The target was chorismate mutase domain-containing protein.

Target sequence: MSTTHAAPTHTETTAPGRTDGGETDGARGRIDALDEQIIALVRERMTVSAAVQSARIAAGGRRVNLSREMEILARYRDDLGKPGTALAMTLLELCRGRV

Starting minibinder sequence: GLSKKEREEAKQALLKEVAELYFKRILARIKKYKKKAPRATKILKKMVKKLKKKEVITESVFEKLRFALAFSLNYLAEGDNPKAIKRLEKKANQ

The two are predicted to dock like this:
């Protein structure tokens, strides 16, 4: 049995659909960096919200203001559409902490 | 610009959209944990049923929705914890 043609000389990782090169990898790297920044901003928002809430309680306690939450929800909806409303709802839930 | 009536209608439309997101998320959690937390999920289901009947979303309704979702996220996986159930019953009866 004789060898006909050599296998392709270039060996790439054979992950389907994402093997075509540096442009896709560069864009994926950019998305990963953006996600890291988004997560960091969410964590900072949680910290600031907790500090504001703690200061409010120490000064005599205040309930969550529906008007303020509506402003936030509307802003996200206006900028990002209905998925933005859902995102804002999740952000507000993260920032309120445990019941 | 918009009249006072039109502004209030727009506010209620957004609140109803948000309320539907709360209902969807709470009901999904109830389905997931029905066996593990049968008492808590039963109370949450009654709360959701009562809240769905409200035609106007008031601050009181919205506070109960926020509480119910937070409860479903934080306590259902633990199973029926007596202290947590007491807090849930109190909120459900307000």
């Amino acid at each position: 049995m004789s060898t006909t043609h050599a296998a392709p000389t270039h060996t790439e990782t054979t992950a389907p659909g994402r093997t075509d090169g540096g442009e896709t990898d560069g864009a994926r790297g950019r998305i990963d960096a953006l996600d890291e920044q988004i997560i960091a901003l969410v964590r900072e928002r949680m910290t600031v919200s907790a500090a504001v809430q703690s200061a409010r309680i120490a000064a005599g306690g205040r309930r969550v203001n529906l008007s303020r939450e509506m402003e936030i929800l509307a802003r996200y909806r206006d900028d990002l559409g209905k998925p933005g409303t859902a995102l804002a709802m999740t952000l507000l839930e993260l920032c309120r902490g445990r019941v | 610009g918009l009249s006072k009536k039109e502004r209030e209608e727009a506010k209620q439309a957004l609140l109803k959209e948000v309320a539907e997101l709360y209902f969807k998320r709470i009901l999904a959690r109830i389905k997931k944990y029905k066996k593990k937390a049968p008492r808590a999920t039963k109370i949450l289901k009654k709360m959701v049923k009562k809240l769905k009947k409200k035609e106007v979303i008031t601050e009181s309704v919205f506070e109960k929705l926020r509480f119910a979702l937070a409860f479903s996220l934080n306590y259902l996986a633990e199973g029926d914890n007596p202290k947590a159930i007491k807090r849930l019953e109190k909120k459900a009866n307000q």

All structures and effects described here were computed, not measured in experiments.

## Position 71

F71Y was predicted to leave binding unchanged, so the starting design remained the reference. On the binder's third helix, both Phe71 and its replacement only grazed target Val99, which probably left the added hydroxyl little to do.

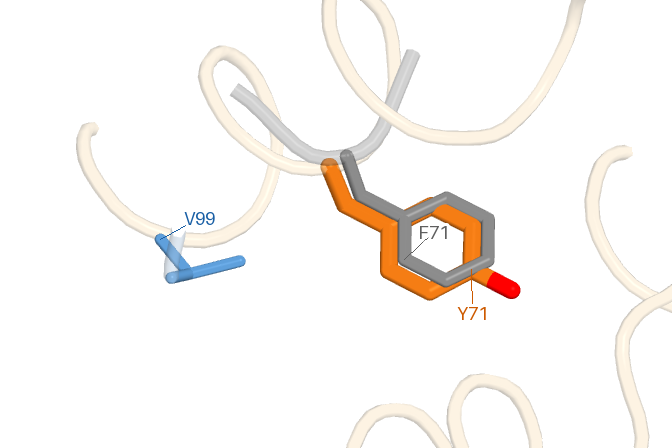
F71Y beside target Val99, with the old side chain in gray, the new one in orange and the target in blue. Here and below, any dashes link polar atoms that lie close in one sampled model; the text counts only contacts that most of the models share.

## Position 74

In this binder, N74Q boosted predicted binding and became the reference. Asn74, also on helix 3, had rested against target Arg98. Glutamine kept that contact and added hydrogen bonds to the backbone of target Gly97 and Val99, probably because its extra methylene extended the amide's reach. Elsewhere, binder Tyr22 lost its hydrogen bond to target Arg96.

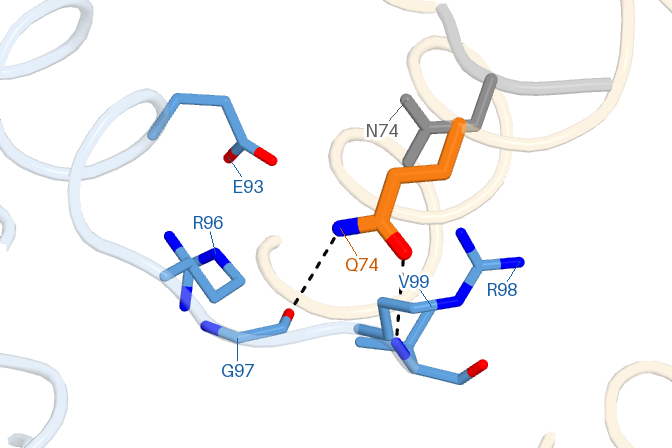
N74Q with target Gly97, Arg98 and Val99.

## Position 75

Y75L versus the reference: the computed advantage went to the reference. Binder Tyr75 had packed against target Arg98 and Val99, hydrogen bonding to the former and to the latter's backbone. Leucine, with neither ring nor hydroxyl, held no lasting contact, and neighboring Gln74 lost its bond to target Gly97.

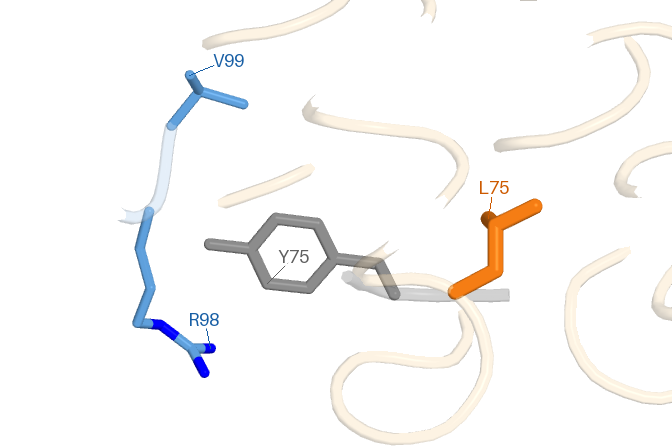
Y75L with target Arg98 and Val99.

## Tryptophan at 66

Here R66W kept modelled binding steady and was not retained. Binder Arg66, on helix 3, had formed a salt bridge with target Glu69 while sitting near the like charge of target Arg96. Tryptophan gave up both the attraction and the repulsion and lay against target Val64, Arg96 and Val99, apparently an even trade.

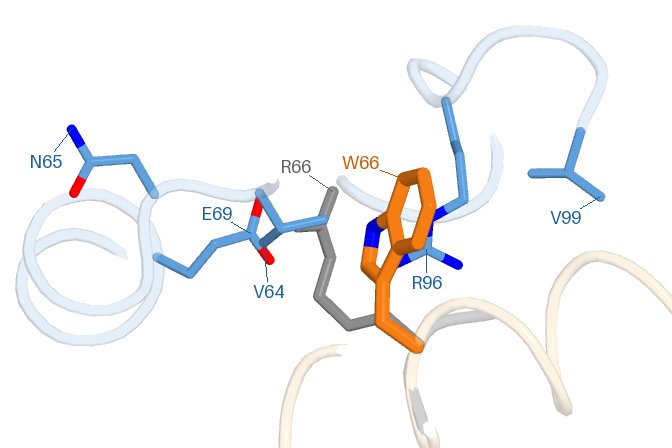
R66W among target Val64, Glu69, Arg96 and Val99.

## Aspartate at 66

No effect on affinity was expected from R66D, and the reference stood. Reversing the charge replaced the salt bridge to target Glu69 with bridges to target Arg63 and Arg96, but put the aspartate near target Glu93. This mixed patch seemed to offer either charge both a partner and a penalty.

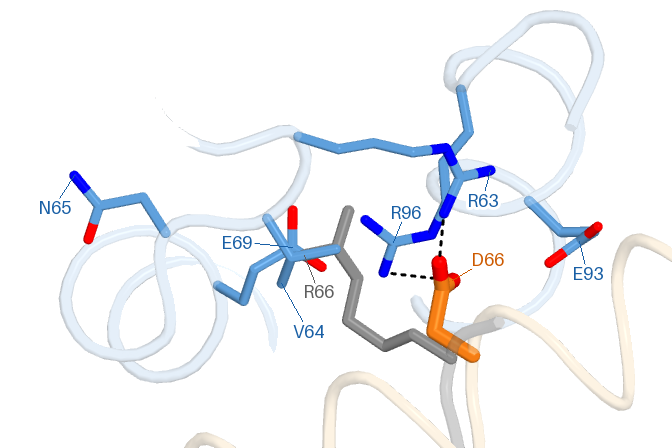
R66D among target Arg63, Glu69, Glu93 and Arg96.

## Valine at 74

Q74V was predicted to weaken binding greatly. The variant could not be placed reliably on the target, so its contacts were unknown. Valine's short, nonpolar side chain cannot reproduce glutamine's hydrogen bonds to the backbone of target Gly97 and Val99, a plausible part of the loss.

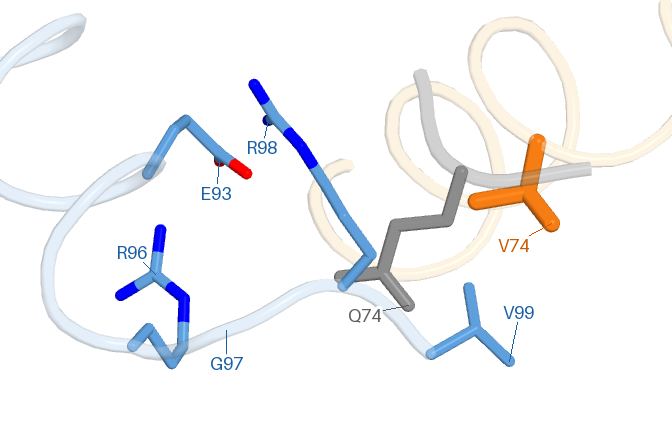
Q74V with target Gly97, Arg98 and Val99.

## Glutamine at 73

L73Q did not alter this binder's computed binding and was set aside. Both side chains leaned on target Glu93 from helix 3. Binder Arg25 and Arg29 gained salt bridges to that glutamate, while binder Tyr75 lost its hydrogen bond to target Arg98.

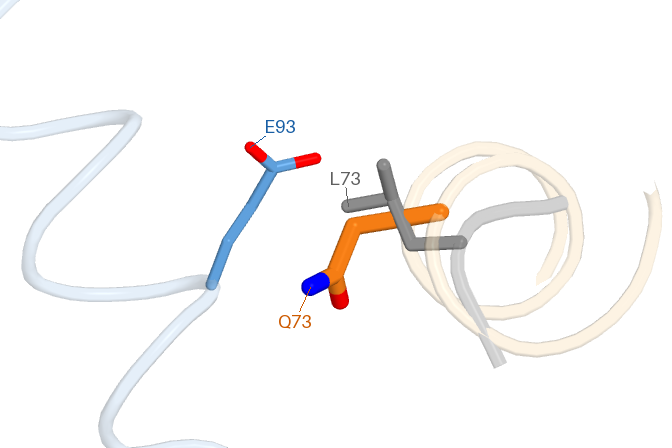
L73Q beside target Glu93.

## Glutamine at 66

R66Q against the reference was a predicted tie, so arginine stayed. Glutamine exchanged the salt bridge to target Glu69 for a hydrogen bond and still touched target Arg96. Relief from charge repulsion may have offset the weaker attraction.

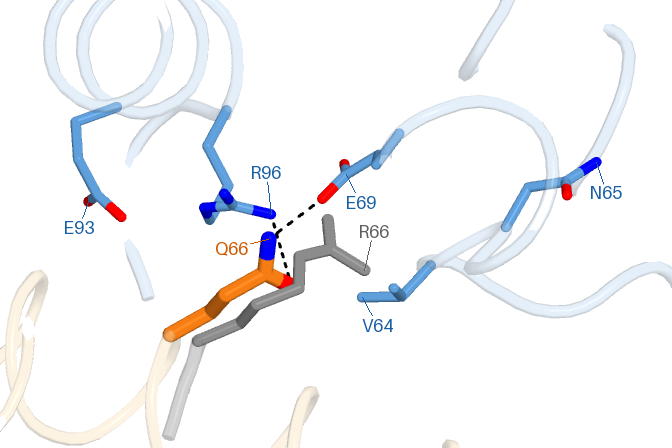
R66Q with target Glu69 and Arg96.

## Position 14

Here L14F raised predicted binding and was carried forward. Leu14, on the binder's first helix, had contacted target Met70 and Ala74. Phenylalanine lay against target Leu73, Ala74 and Arg77, suggesting that a broad, flat ring covered this helical surface better.

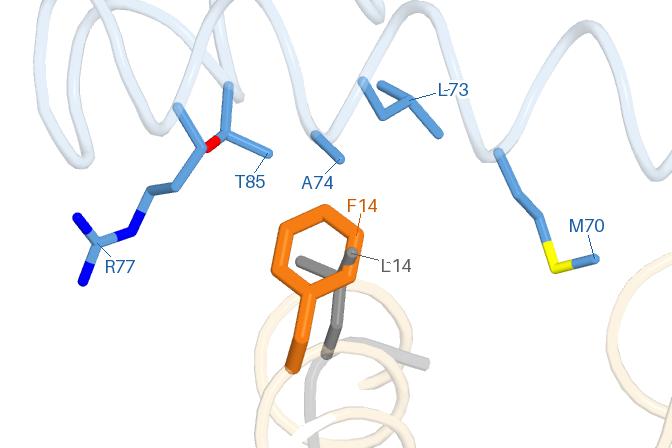
L14F with target Met70, Leu73, Ala74 and Arg77.

## Position 27

L27E had no expected effect on affinity and was not kept. Neither residue at this helix 1 position made sustained contact with the target, which likely explained why the new charge was tolerated.

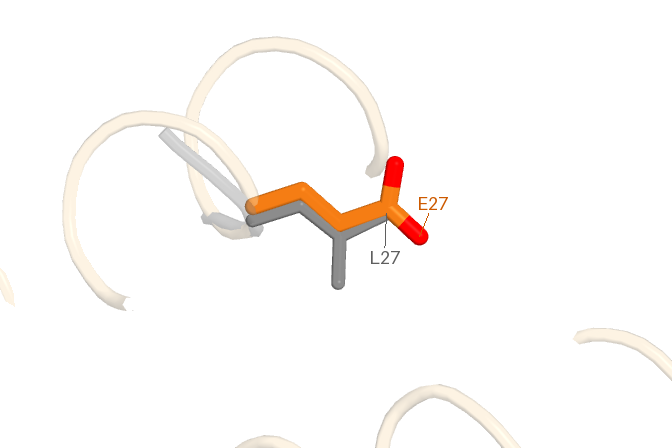
L27E, with no target residue near enough to draw.

## Position 22

The prediction for Y22W was much weaker binding. Tyr22, on binder helix 1, had packed against target Met89, and tryptophan did too. Farther away, binder Arg66 left target Val64 and gained a salt bridge to target Glu93. These contacts did not explain so large a loss, though the bulkier ring may have fitted poorly.

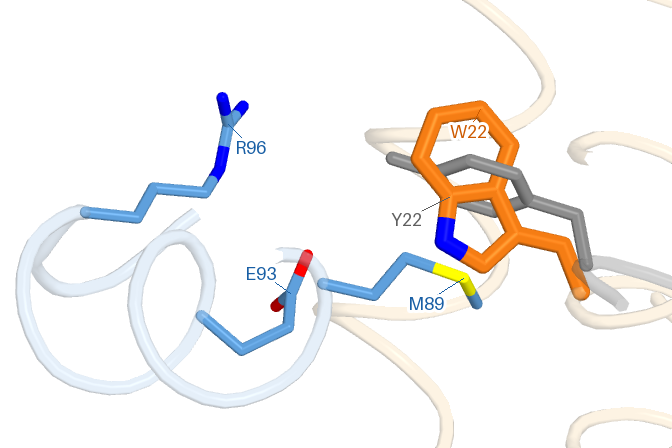
Y22W with target Met89, Glu93 and Arg96.

## Position 62

In this binder, F62L boosted modelled binding, giving a new reference. Like phenylalanine, leucine reached from helix 3 to target Leu66 and Met70. Binder Leu21 gained contact with target Ala86, and binder Leu69 with target Met89, so the smaller side chain may have let the helices settle more snugly.

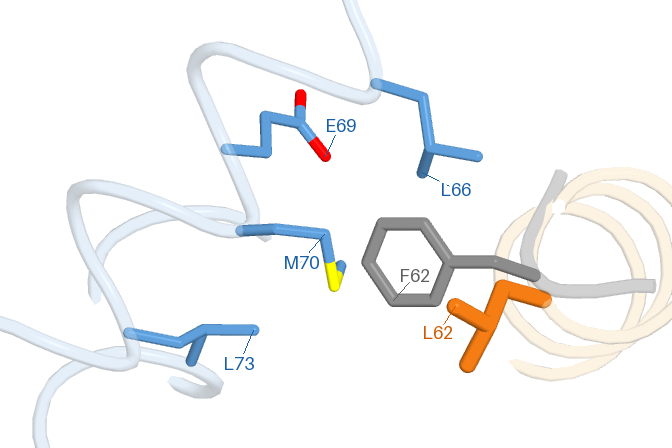
F62L with target Leu66 and Met70.

## Position 15

L15N tied with the reference in predicted binding and was not adopted. On helix 1, both leucine and asparagine merely brushed target Met70. Binder Phe14 and Val18 picked up contact with that methionine, without evident benefit.

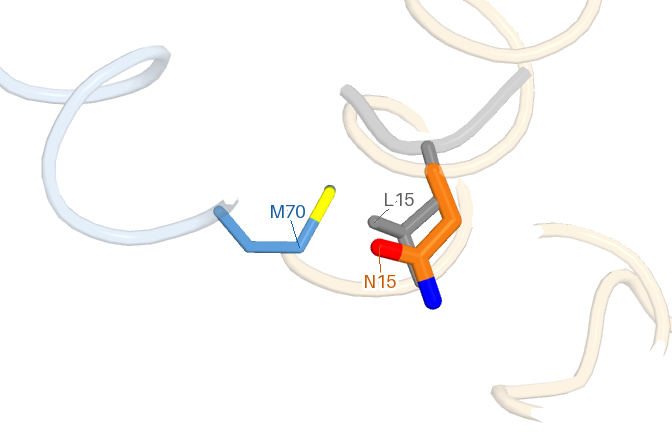
L15N beside target Met70.

## Positions 39, 74 and 75

Here R39K+Q74N+Y75N sharply lowered computed binding. Binder position 39, on helix 2, had no stable target contact either way. Binder Asn74 still reached target Arg98 and the Gly97 backbone but lost the bond to Val99. Binder Asn75 only skimmed target Arg98 and Val99, giving up tyrosine's packing and backbone hydrogen bond. The helix 3 substitutions were the likelier causes, though this variant could not separate them.

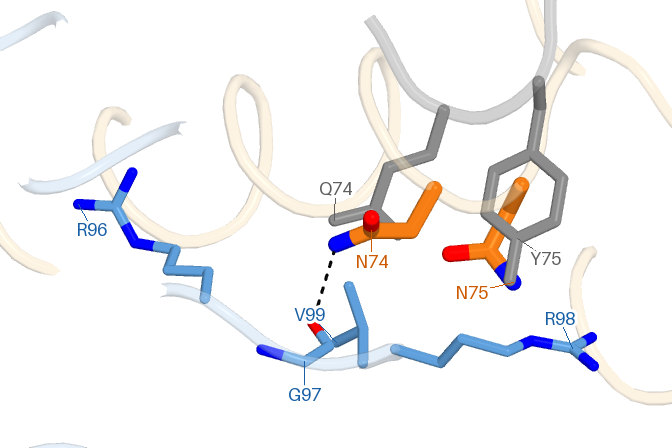
Q74N+Y75N with target Gly97, Arg98 and Val99.

## Arginine at 73

The expected effect of L73R on affinity was neutral, and leucine stayed. Arginine preserved the packing against target Glu93 and added a salt bridge to it and a hydrogen bond to its backbone. The cost of stripping water from the charged groups may have cancelled that gain.

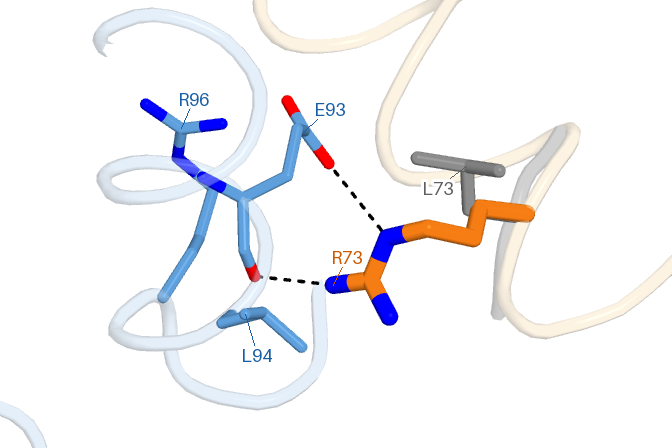
L73R with target Glu93, Leu94 and Arg96.

## Asparagine at 74

Q74N alone was predicted to weaken binding, so glutamine remained. The shorter amide still touched target Arg98 but lost the backbone hydrogen bonds to Gly97 and Val99, again pointing to reach. The drop was smaller than with R39K+Q74N+Y75N, suggesting that losing binder Tyr75 had contributed there.

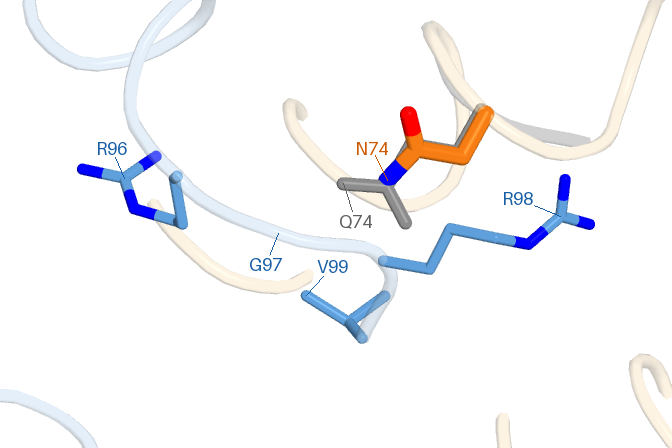
Q74N with target Gly97, Arg98 and Val99.

## Positions 15, 69 and 71

L15N+L69N+F71T versus the reference: the predicted advantage went to the variant, and all three substitutions were kept. On binder helix 3, Leu69 had lain against target Met89 and Glu93, whereas Asn69 hydrogen bonded to Glu93. Binder positions 15 and 71 stayed at the fringes of target Met70 and Val99, respectively. Binder Phe14 gained contact with target Met70 and Thr85, while binder Phe67 and Tyr75 stopped packing against target Val99.

A polar partner for the glutamate was a plausible reason for the gain, and L15N alone had been neutral, but neither L69N nor F71T was tested separately.

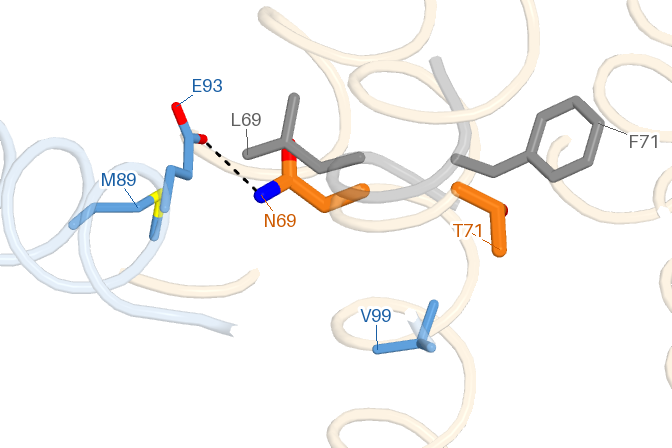
L69N+F71T with target Met89, Glu93 and Val99.

## The resulting design

The best design overall carried L14F+L15N+F62L+L69N+F71T+N74Q. Its predicted binding was far better than the starting design's, and its interface was modelled with confidence.

Final sequence: GLSKKEREEAKQAFNKEVAELYFKRILARIKKYKKKAPRATKILKKMVKKLKKKEVITESVLEKLRFANATSLQYLAEGDNPKAIKRLEKKANQ

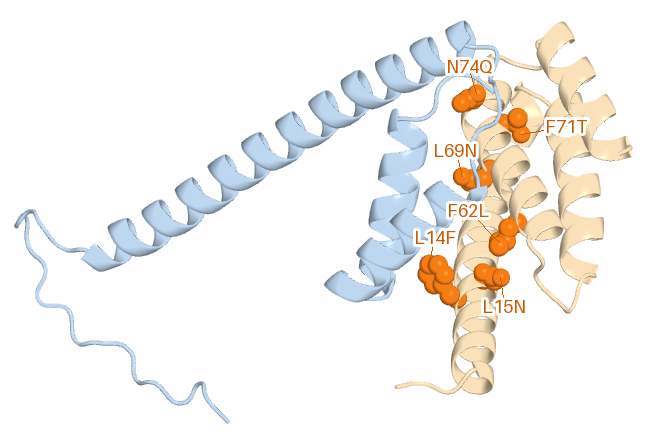
The final complex, with the target in pale blue, the binder in pale orange and side chains that differ from the start as orange spheres.

## What this target wants

Against the target's helices, the predictions favored hydrophobic side chains of well-matched size: phenylalanine at binder position 14, leucine at 62, and tyrosine over tryptophan at 22. Binder Val18 and Leu21 extended that surface, while binder Glu17 paired with target Arg77, and binder Arg25 and Arg29 with target Glu93, although none of these five was varied.

At the target's terminal loop, Gly97 to Val99, they favored side chains able to reach and hydrogen bond to the backbone, namely binder Gln74 and Tyr75. Binder Asn69, facing target Glu93, was supported only as part of a combination. Binder positions 15, 27, 66, 71 and 73 tolerated the single substitutions tried, and new salt bridges at 66 or 73 brought no computed advantage.

The changes to avoid, according to the predictions, were shortening or removing the amide at 74, replacing the tyrosine at 75 with a smaller side chain, and enlarging the ring at 22.